Nanobody design against a RelE/ParE family toxin

The target is a type II toxin-antitoxin system RelE/ParE family toxin from Chloroflexota.

Target sequence: MTYSIKLSTSVTDSLKQLDKRLLQRVLKKIKWLSENFEKTKQVQLTGPYSGLYKYRIGNYRLIYSIDHTEKVIFVAYFAHRSDAYKKH

Starting nanobody, numbered sequentially along the chain: QVQLQESGGGLVQAGGSLRLSCAASGITVRGKSLAWYRQTPGKQRERIAIIHPLGFTFYVDSVKGRFTISRDDAKNTMYLQMNSLIPEDTAVYYCNLQDERGNGYEDFWGRGTQVTVSS

Structure prediction before any mutation:
């Protein structure tokens, strides 16, 4: 209960498109990240997206920023690994 | 030496508008989260708006729809457009920058600028 999760509208829309089994797996991974955030090493993006971070879930990635004051993980994008790179 | 300098505060009548600026020196704002806080006497400093890298924004309900936070990373500056001002918006406004550091972060603060809204 250290960090909470906030999803962009884009992410919630993307999650609605997943089949139920994949959605359950993604939600489990998001919950794990929230609960273990302080003890995991965050992987920062570089270049034009510096200041954002990535978290892998199978063939997908969460792209997020951190609100350190309110201890919120803001998930800005959720995309297939190939599509996530194209947006960078 | 990192410095944040607010400008654009002053006295304005209710219903009016102001635009606050926060210019950074000694650090680049690109890739950093930026926020506006305000404080009235006797109360804790309240964050009213935050803008994340790449421009995603969040507001407290009391200013949502009236205030707009923005950033111009090329000018190393953040803004707060304040419309439809009411006397309850009277406060000292502070800019804030959070710099990502290895295992944490560092906060930087401006000195504040007074906004006074008369009825």
């Amino acid at each position: 209960m250290t960090y909470s999760i906030k999803l962009s509208t884009s992410v919630t829309d993307s999650l609605k498109q997943l089949d139920k089994r994949l959605l359950q797996r993604v939600l489990k991974k998001i919950k794990w990240l929230s609960e273990n955030f302080e003890k995991t090493k965050q992987v920062q993006l570089t270049g034009p997206y510096s200041g954002l971070y990535k978290y892998r879930i199978g063939n997908y990635r969460l792209i997020y920023s951190i609100d350190h004051t309110e201890k919120v993980i803001f998930v800005a994008y959720f995309a297939h690994r190939s599509d996530a790179y194209k947006k960078h | 030496q990192v410095q944040l300098q607010e400008s654009g505060g002053g006295l304005v009548q209710a219903g009016g508008s102001l635009r606050l600026s926060c210019a950074a020196s000694g650090i680049t704002v690109r890739g950093k989260s930026l926020a506006w806080y305000r404080q009235t006497p006797g109360k804790q400093r309240e964050r009213i708006a935050i803008i994340h890298p790449l421009g995603f924004t969040f507001y407290v309900d009391s200013v949502k729809g009236r205030f707009t936070i923005s950033r111009d990373d090329a000018k190393n500056t953040m803004y707060l457009q304040m419309n439809s001002l009411i006397p309850e918006d009277t406060a000292v406004y502070y800019c804030n920058l959070q710099d990502e550091r290895g295992n944490g972060y560092e906060d930087f603060w401006g000195r504040g600028t007074q906004v006074t809204v008369s009825s």

All structures and binding effects here are computed rather than measured.

What happens to affinity when the binder's CDR2 takes L to V at position 54?

Prediction: Affinity rises. L54 rests against target Y49 and L52, while V54 keeps only L52, so a compact side chain seems sufficient here. This candidate becomes the template, the design on which further changes are made.

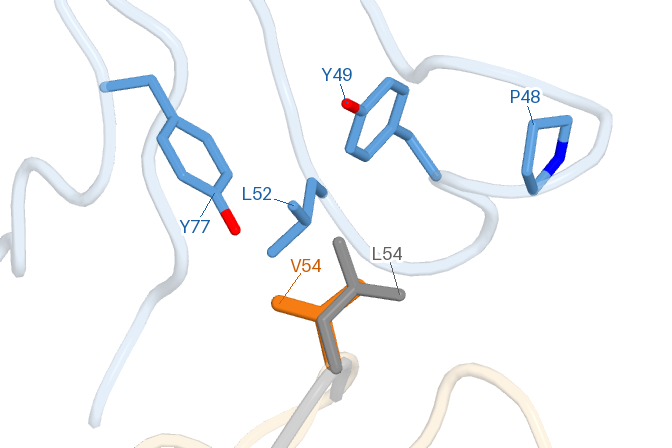
L to V at position 54 near target Y49 and L52, with the old side chain gray, the new one orange and target residues blue. The close-ups each come from a single predicted structure, whose polar contacts are dashed; a bond that most other predictions lack is treated as absent in the text.

Will S to K at position 33, in CDR1, let the binder engage more strongly?

Prediction: No, less strongly. S33 only grazes target I66, whereas K33 hydrogen-bonds to its backbone. But the pose shifts and, despite other new contacts, binder Q98 and E100 lose hydrogen bonds to target T69 and H68. The long side chain may be hard to accommodate.

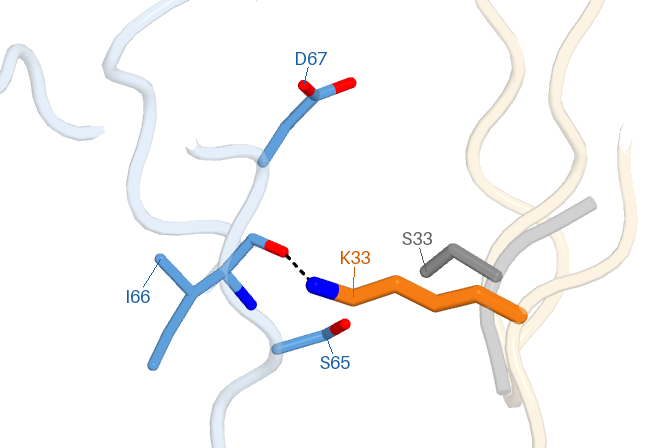
S to K at position 33, near target S65, I66 and D67.

Do G to N at position 31, S to M at position 33 and Y to I at position 105 improve binding?

Prediction: No, they make it far worse. In the template, G31 and S33 skim the target, and Y105 in CDR3 lies against target H68. The candidate has no reliable pose, and no single change can be blamed.

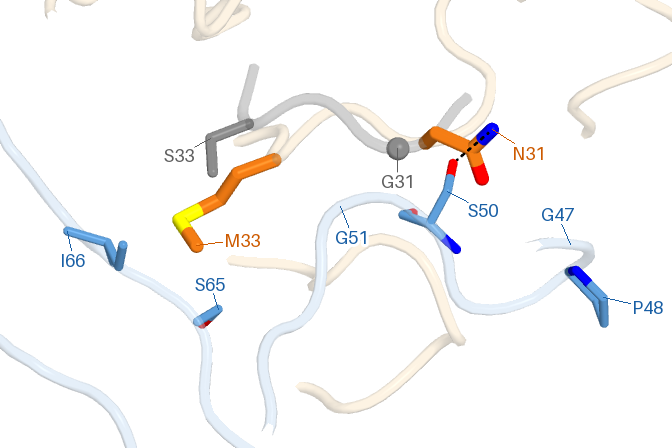
G to N at position 31 and S to M at position 33, near target S50, G51 and I66.

How do H to R at position 52, Q to L at position 98 and Y to N at position 105 compare with the template?

Prediction: They probably underperform it by a wide margin. Binder H52 hydrogen-bonds to target S65, Q98 does so to target T69, and Y105 meets target H68. With all three replaced, no convincing complex emerges.

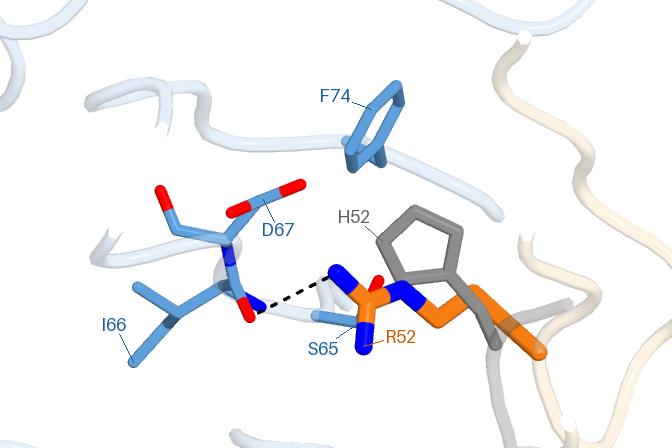
H to R at position 52, near target S65, D67 and F74.

Is binding worse or better with F to L at position 58, in CDR2?

Prediction: Worse. F58 sits against target F74, while L58 merely brushes target K6 and D67. In this template, the smaller side chain apparently falls short of the aromatic partner.

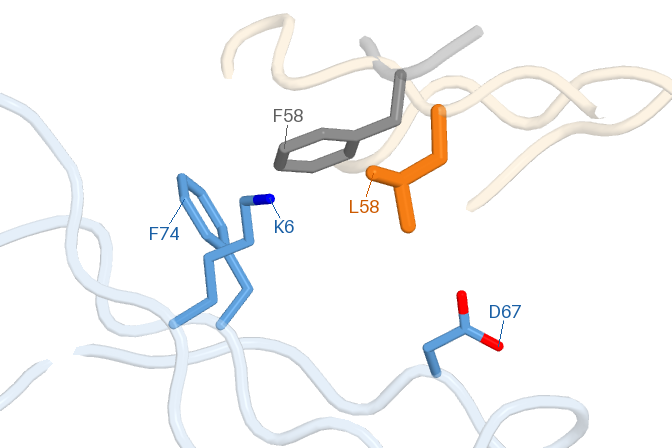
F to L at position 58, near target K6, D67 and F74.

Does Y to N at position 105, by itself, weaken binding?

Prediction: Yes, severely. The candidate cannot be placed reliably on the target. A short amide probably cannot replace the broad ring that covers target H68.

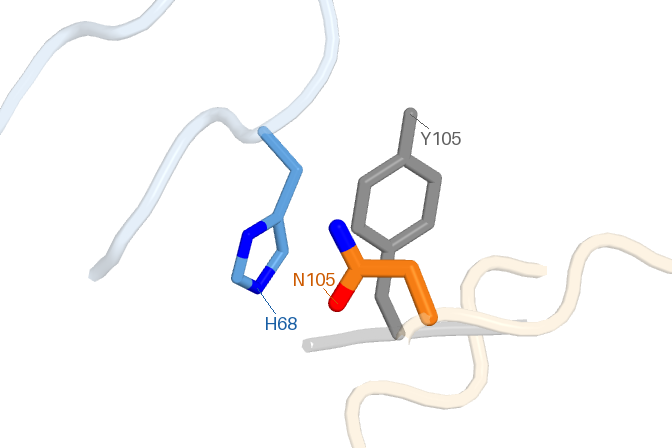
Y to N at position 105 near target H68, with the candidate laid onto the template's pose.

What happens to affinity with V to F at position 54, F to L at position 58 and D to E at position 107?

Prediction: Affinity falls. Positions 54 and 58 still meet target L52 and F74, and position 107 has no lasting contact either way. Elsewhere, contacts appear, but binder F56 leaves target Y77 and Q98 loses its bond to target T69. The separate effects are unresolved.

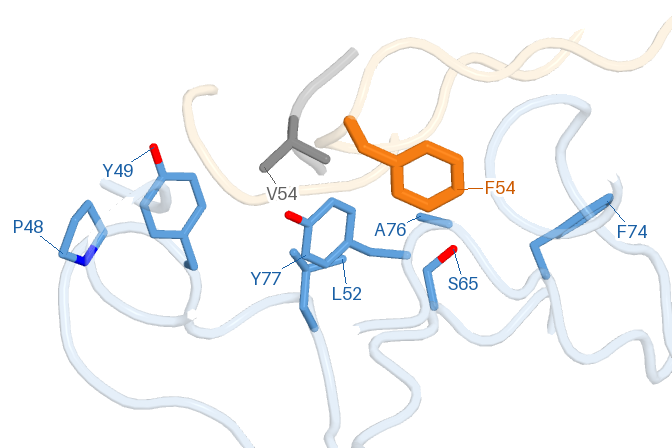
V to F at position 54, near target Y49, L52 and Y77.

Will G to S at position 31, F to Y at position 56 and E to D at position 100 strengthen engagement?

Prediction: No, it is much weaker, with no dependable pose. In the template, F56 nestles against target F74, A76 and Y77, and E100 hydrogen-bonds to target Y53 and H68. An added hydroxyl or a shorter acid could disturb these contacts, but neither is tested alone.

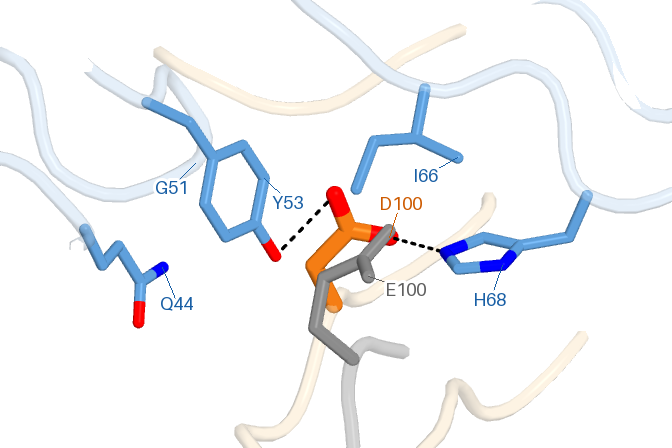
E to D at position 100, near target Y53 and H68.

Does F to Y at position 58 improve binding?

Prediction: No, it makes binding far worse. Y58 keeps target F74 and adds target K6, while binder F56 gains target S8. The contacts do not explain the loss, though the hydroxyl may be costly to bury.

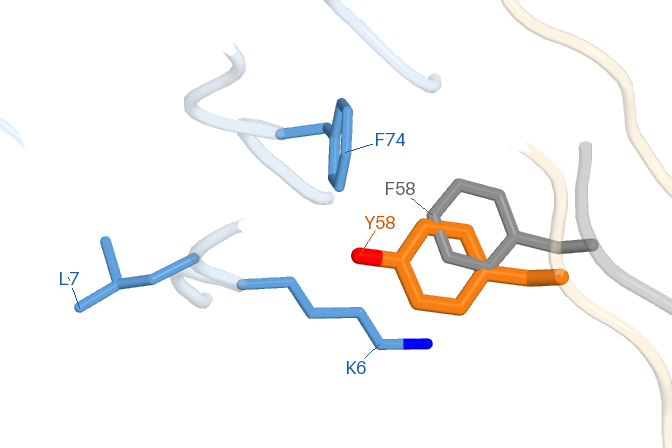
F to Y at position 58, near target K6, L7 and F74.

How does Y to P at position 105 compare with the template?

Prediction: It probably underperforms badly, and no credible pose remains. Proline removes the ring facing target H68 and constrains the backbone. Together with the asparagine result, this suggests that the tyrosine itself matters.

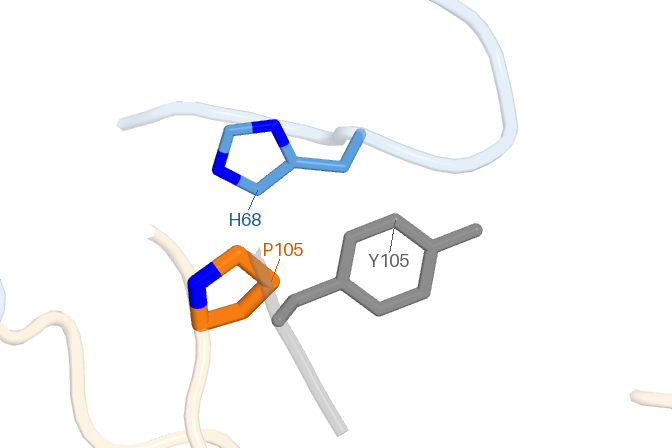
Y to P at position 105, near target H68.

Is binding worse or better with I to W at position 50, in CDR2?

Prediction: Worse. I50 hardly reaches target D67, whereas W50 presses against it. A bulky ring may be a poor neighbor for an acid that prefers water or polar partners.

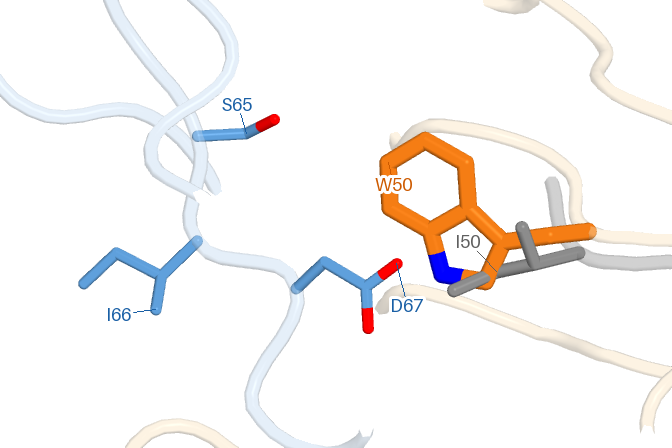
I to W at position 50, near target S65, I66 and D67.

Does E to L at position 100, in CDR3, weaken binding?

Prediction: Yes, sharply, leaving no trustworthy pose. Leucine cannot make the hydrogen bonds that E100 forms with target Y53 and H68. A purely hydrophobic side chain seems ill suited to this polar patch.

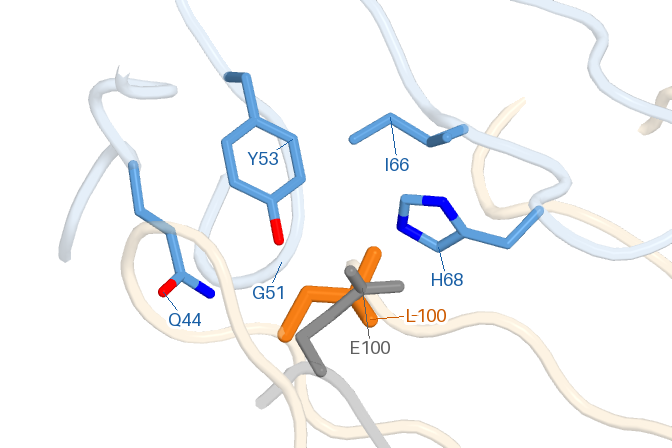
E to L at position 100, near target Q44, Y53 and H68.

What happens to affinity with S to D at position 33?

Prediction: Affinity falls steeply, and the pose becomes uncertain. Serine's light touch on target I66 gives way to a carboxylate. Since lysine also fares poorly, the site may favor a small, uncharged residue.

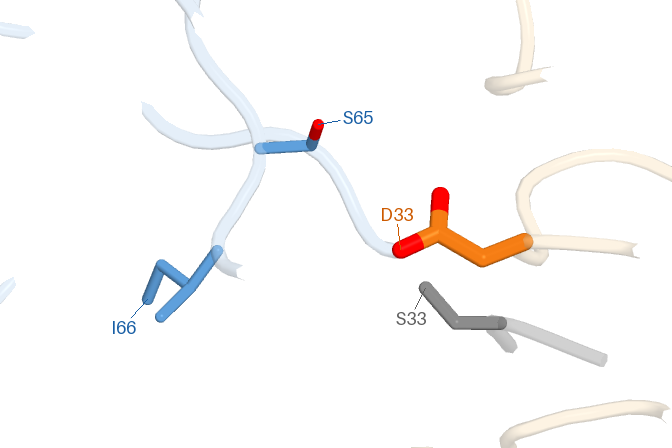
S to D at position 33, near target S65 and I66.

Will G to D at position 102, in CDR3, let the binder engage more strongly?

Prediction: Yes, more strongly. Neither residue holds a steady contact with the target, but binder Q98 now leans on target H68. The benefit may be indirect, perhaps through loop shape. This candidate becomes the template.

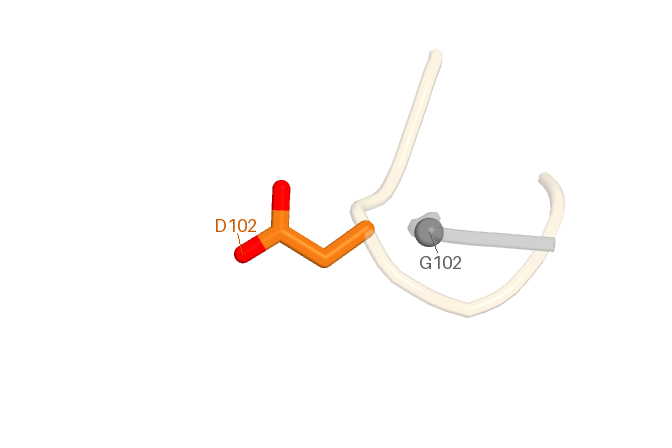
G to D at position 102, with no target residue close enough to draw.

Do V to G at position 54, F to L at position 58 and E to H at position 100 improve binding?

Prediction: Yes. G54 scarcely meets target L52, and H100 gives up glutamate's hydrogen bonds, but L58 now spans target D67, E70 and F74. Binder H52 trades its bond to target S65 for one to D67, the P53 backbone bonds to target S65, and F56 gains target V75.

CDR2 appears to settle differently, which may explain why L58 is acceptable here after faring poorly alone. The credit belongs to the combination, which becomes the template.

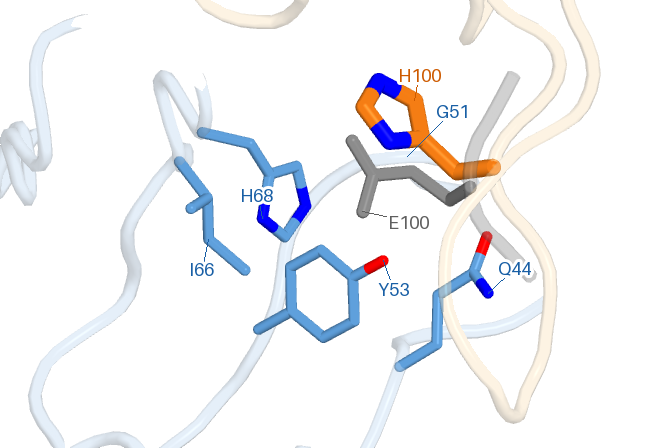
E to H at position 100, near target Q44, Y53 and H68.

How do H to Q at position 52, F to L at position 56 and Y to T at position 105 compare with the template?

Prediction: They probably underperform it greatly, giving no reliable pose. H52 loses its ring beside target D67, F56 its ring against target F74, V75 and A76, and Y105 its ring on target H68. Their individual costs cannot be separated.

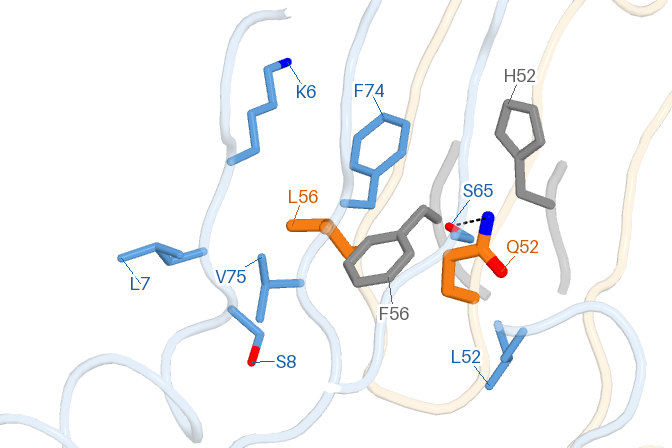
H to Q at position 52 and F to L at position 56, near target S65, F74 and V75.

Is binding worse or better with G to L at position 54, H to Q at position 100 and R to K at position 101?

Prediction: Much worse, with no convincing complex. The original residues touch the target only lightly, G54 at L52 and the other two around Y53, so lost contacts explain little. Restored bulk at position 54 might obstruct the resettled loop.

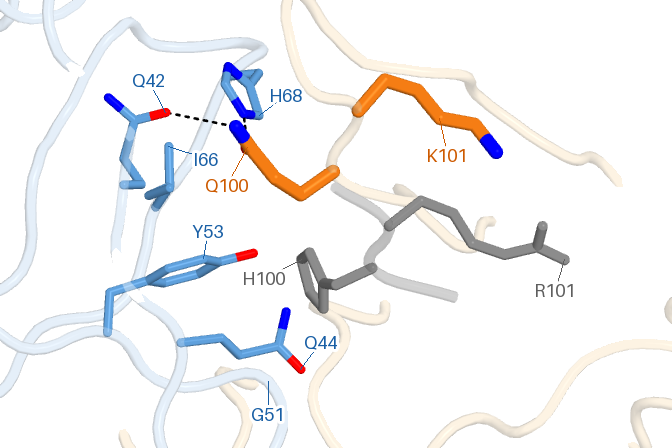
H to Q at position 100 and R to K at position 101, near target Q44, Y53 and H68.

Does R to S at position 30, in CDR1, weaken binding?

Prediction: No, binding looks unaffected. R30's faint contact with target P48 disappears, as does binder F56's with target V75, at no evident cost. The template keeps R30.

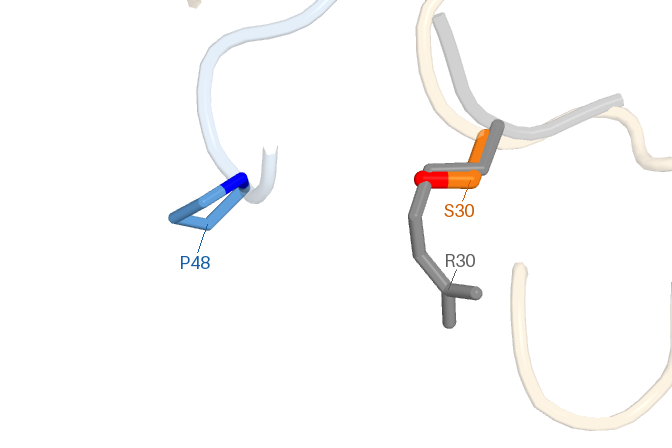
R to S at position 30, near target P48.

What happens to affinity with E to D at position 106, in CDR3?

Prediction: Affinity holds steady. The charge is preserved, and neither acid engages the target consistently. The template keeps E106.

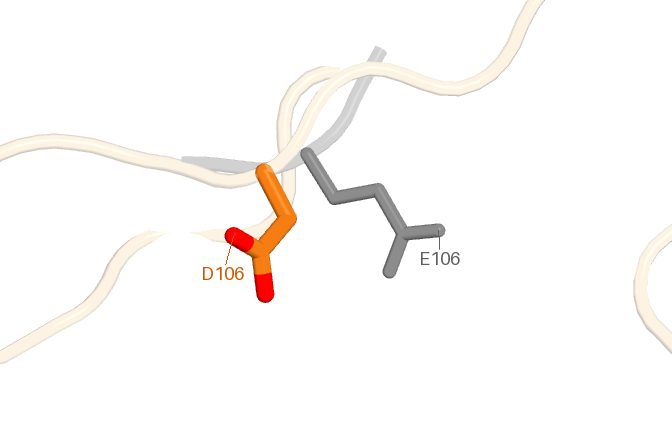
E to D at position 106, with no target residue close enough to draw.

The best design therefore carries L to G at position 54, F to L at position 58, E to H at position 100 and G to D at position 102. It is predicted to bind far better than the start, with moderate confidence in the modelled interface.

Final sequence: QVQLQESGGGLVQAGGSLRLSCAASGITVRGKSLAWYRQTPGKQRERIAIIHPGGFTLYVDSVKGRFTISRDDAKNTMYLQMNSLIPEDTAVYYCNLQDHRDNGYEDFWGRGTQVTVSS

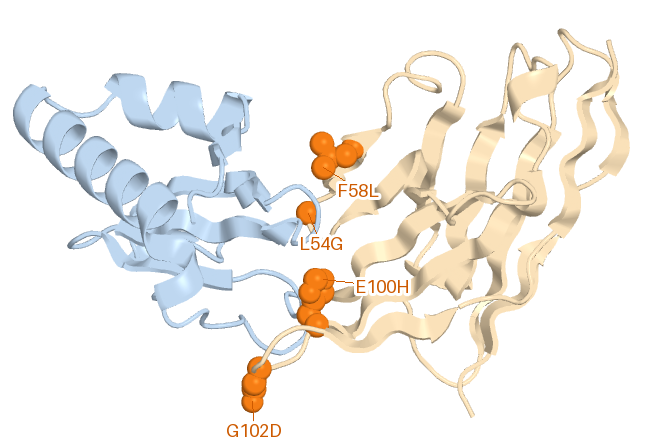
The final complex, with the target pale blue, the binder pale orange and side chains that differ from the start as orange spheres.

What does this target want? The predictions favor an interface carried mainly by CDR2. Hydrophobic F56 and L58 gather around target F74, and P53 lies against target G51 and L52. Target D67 takes polar partners: a salt bridge from framework R47 and a hydrogen bond from H52, which also bonds to the target's I66 backbone. In CDR3, the aromatic Y105 covers target H68.

The predictions also favor a small residue at binder position 54, aspartate at 102 and a polar side chain at 100, with H100 and L58 supported only together with G54. They argue against charge at 33, tryptophan at 50, tyrosine at 58, leucine at 100 and giving up the ring at 105.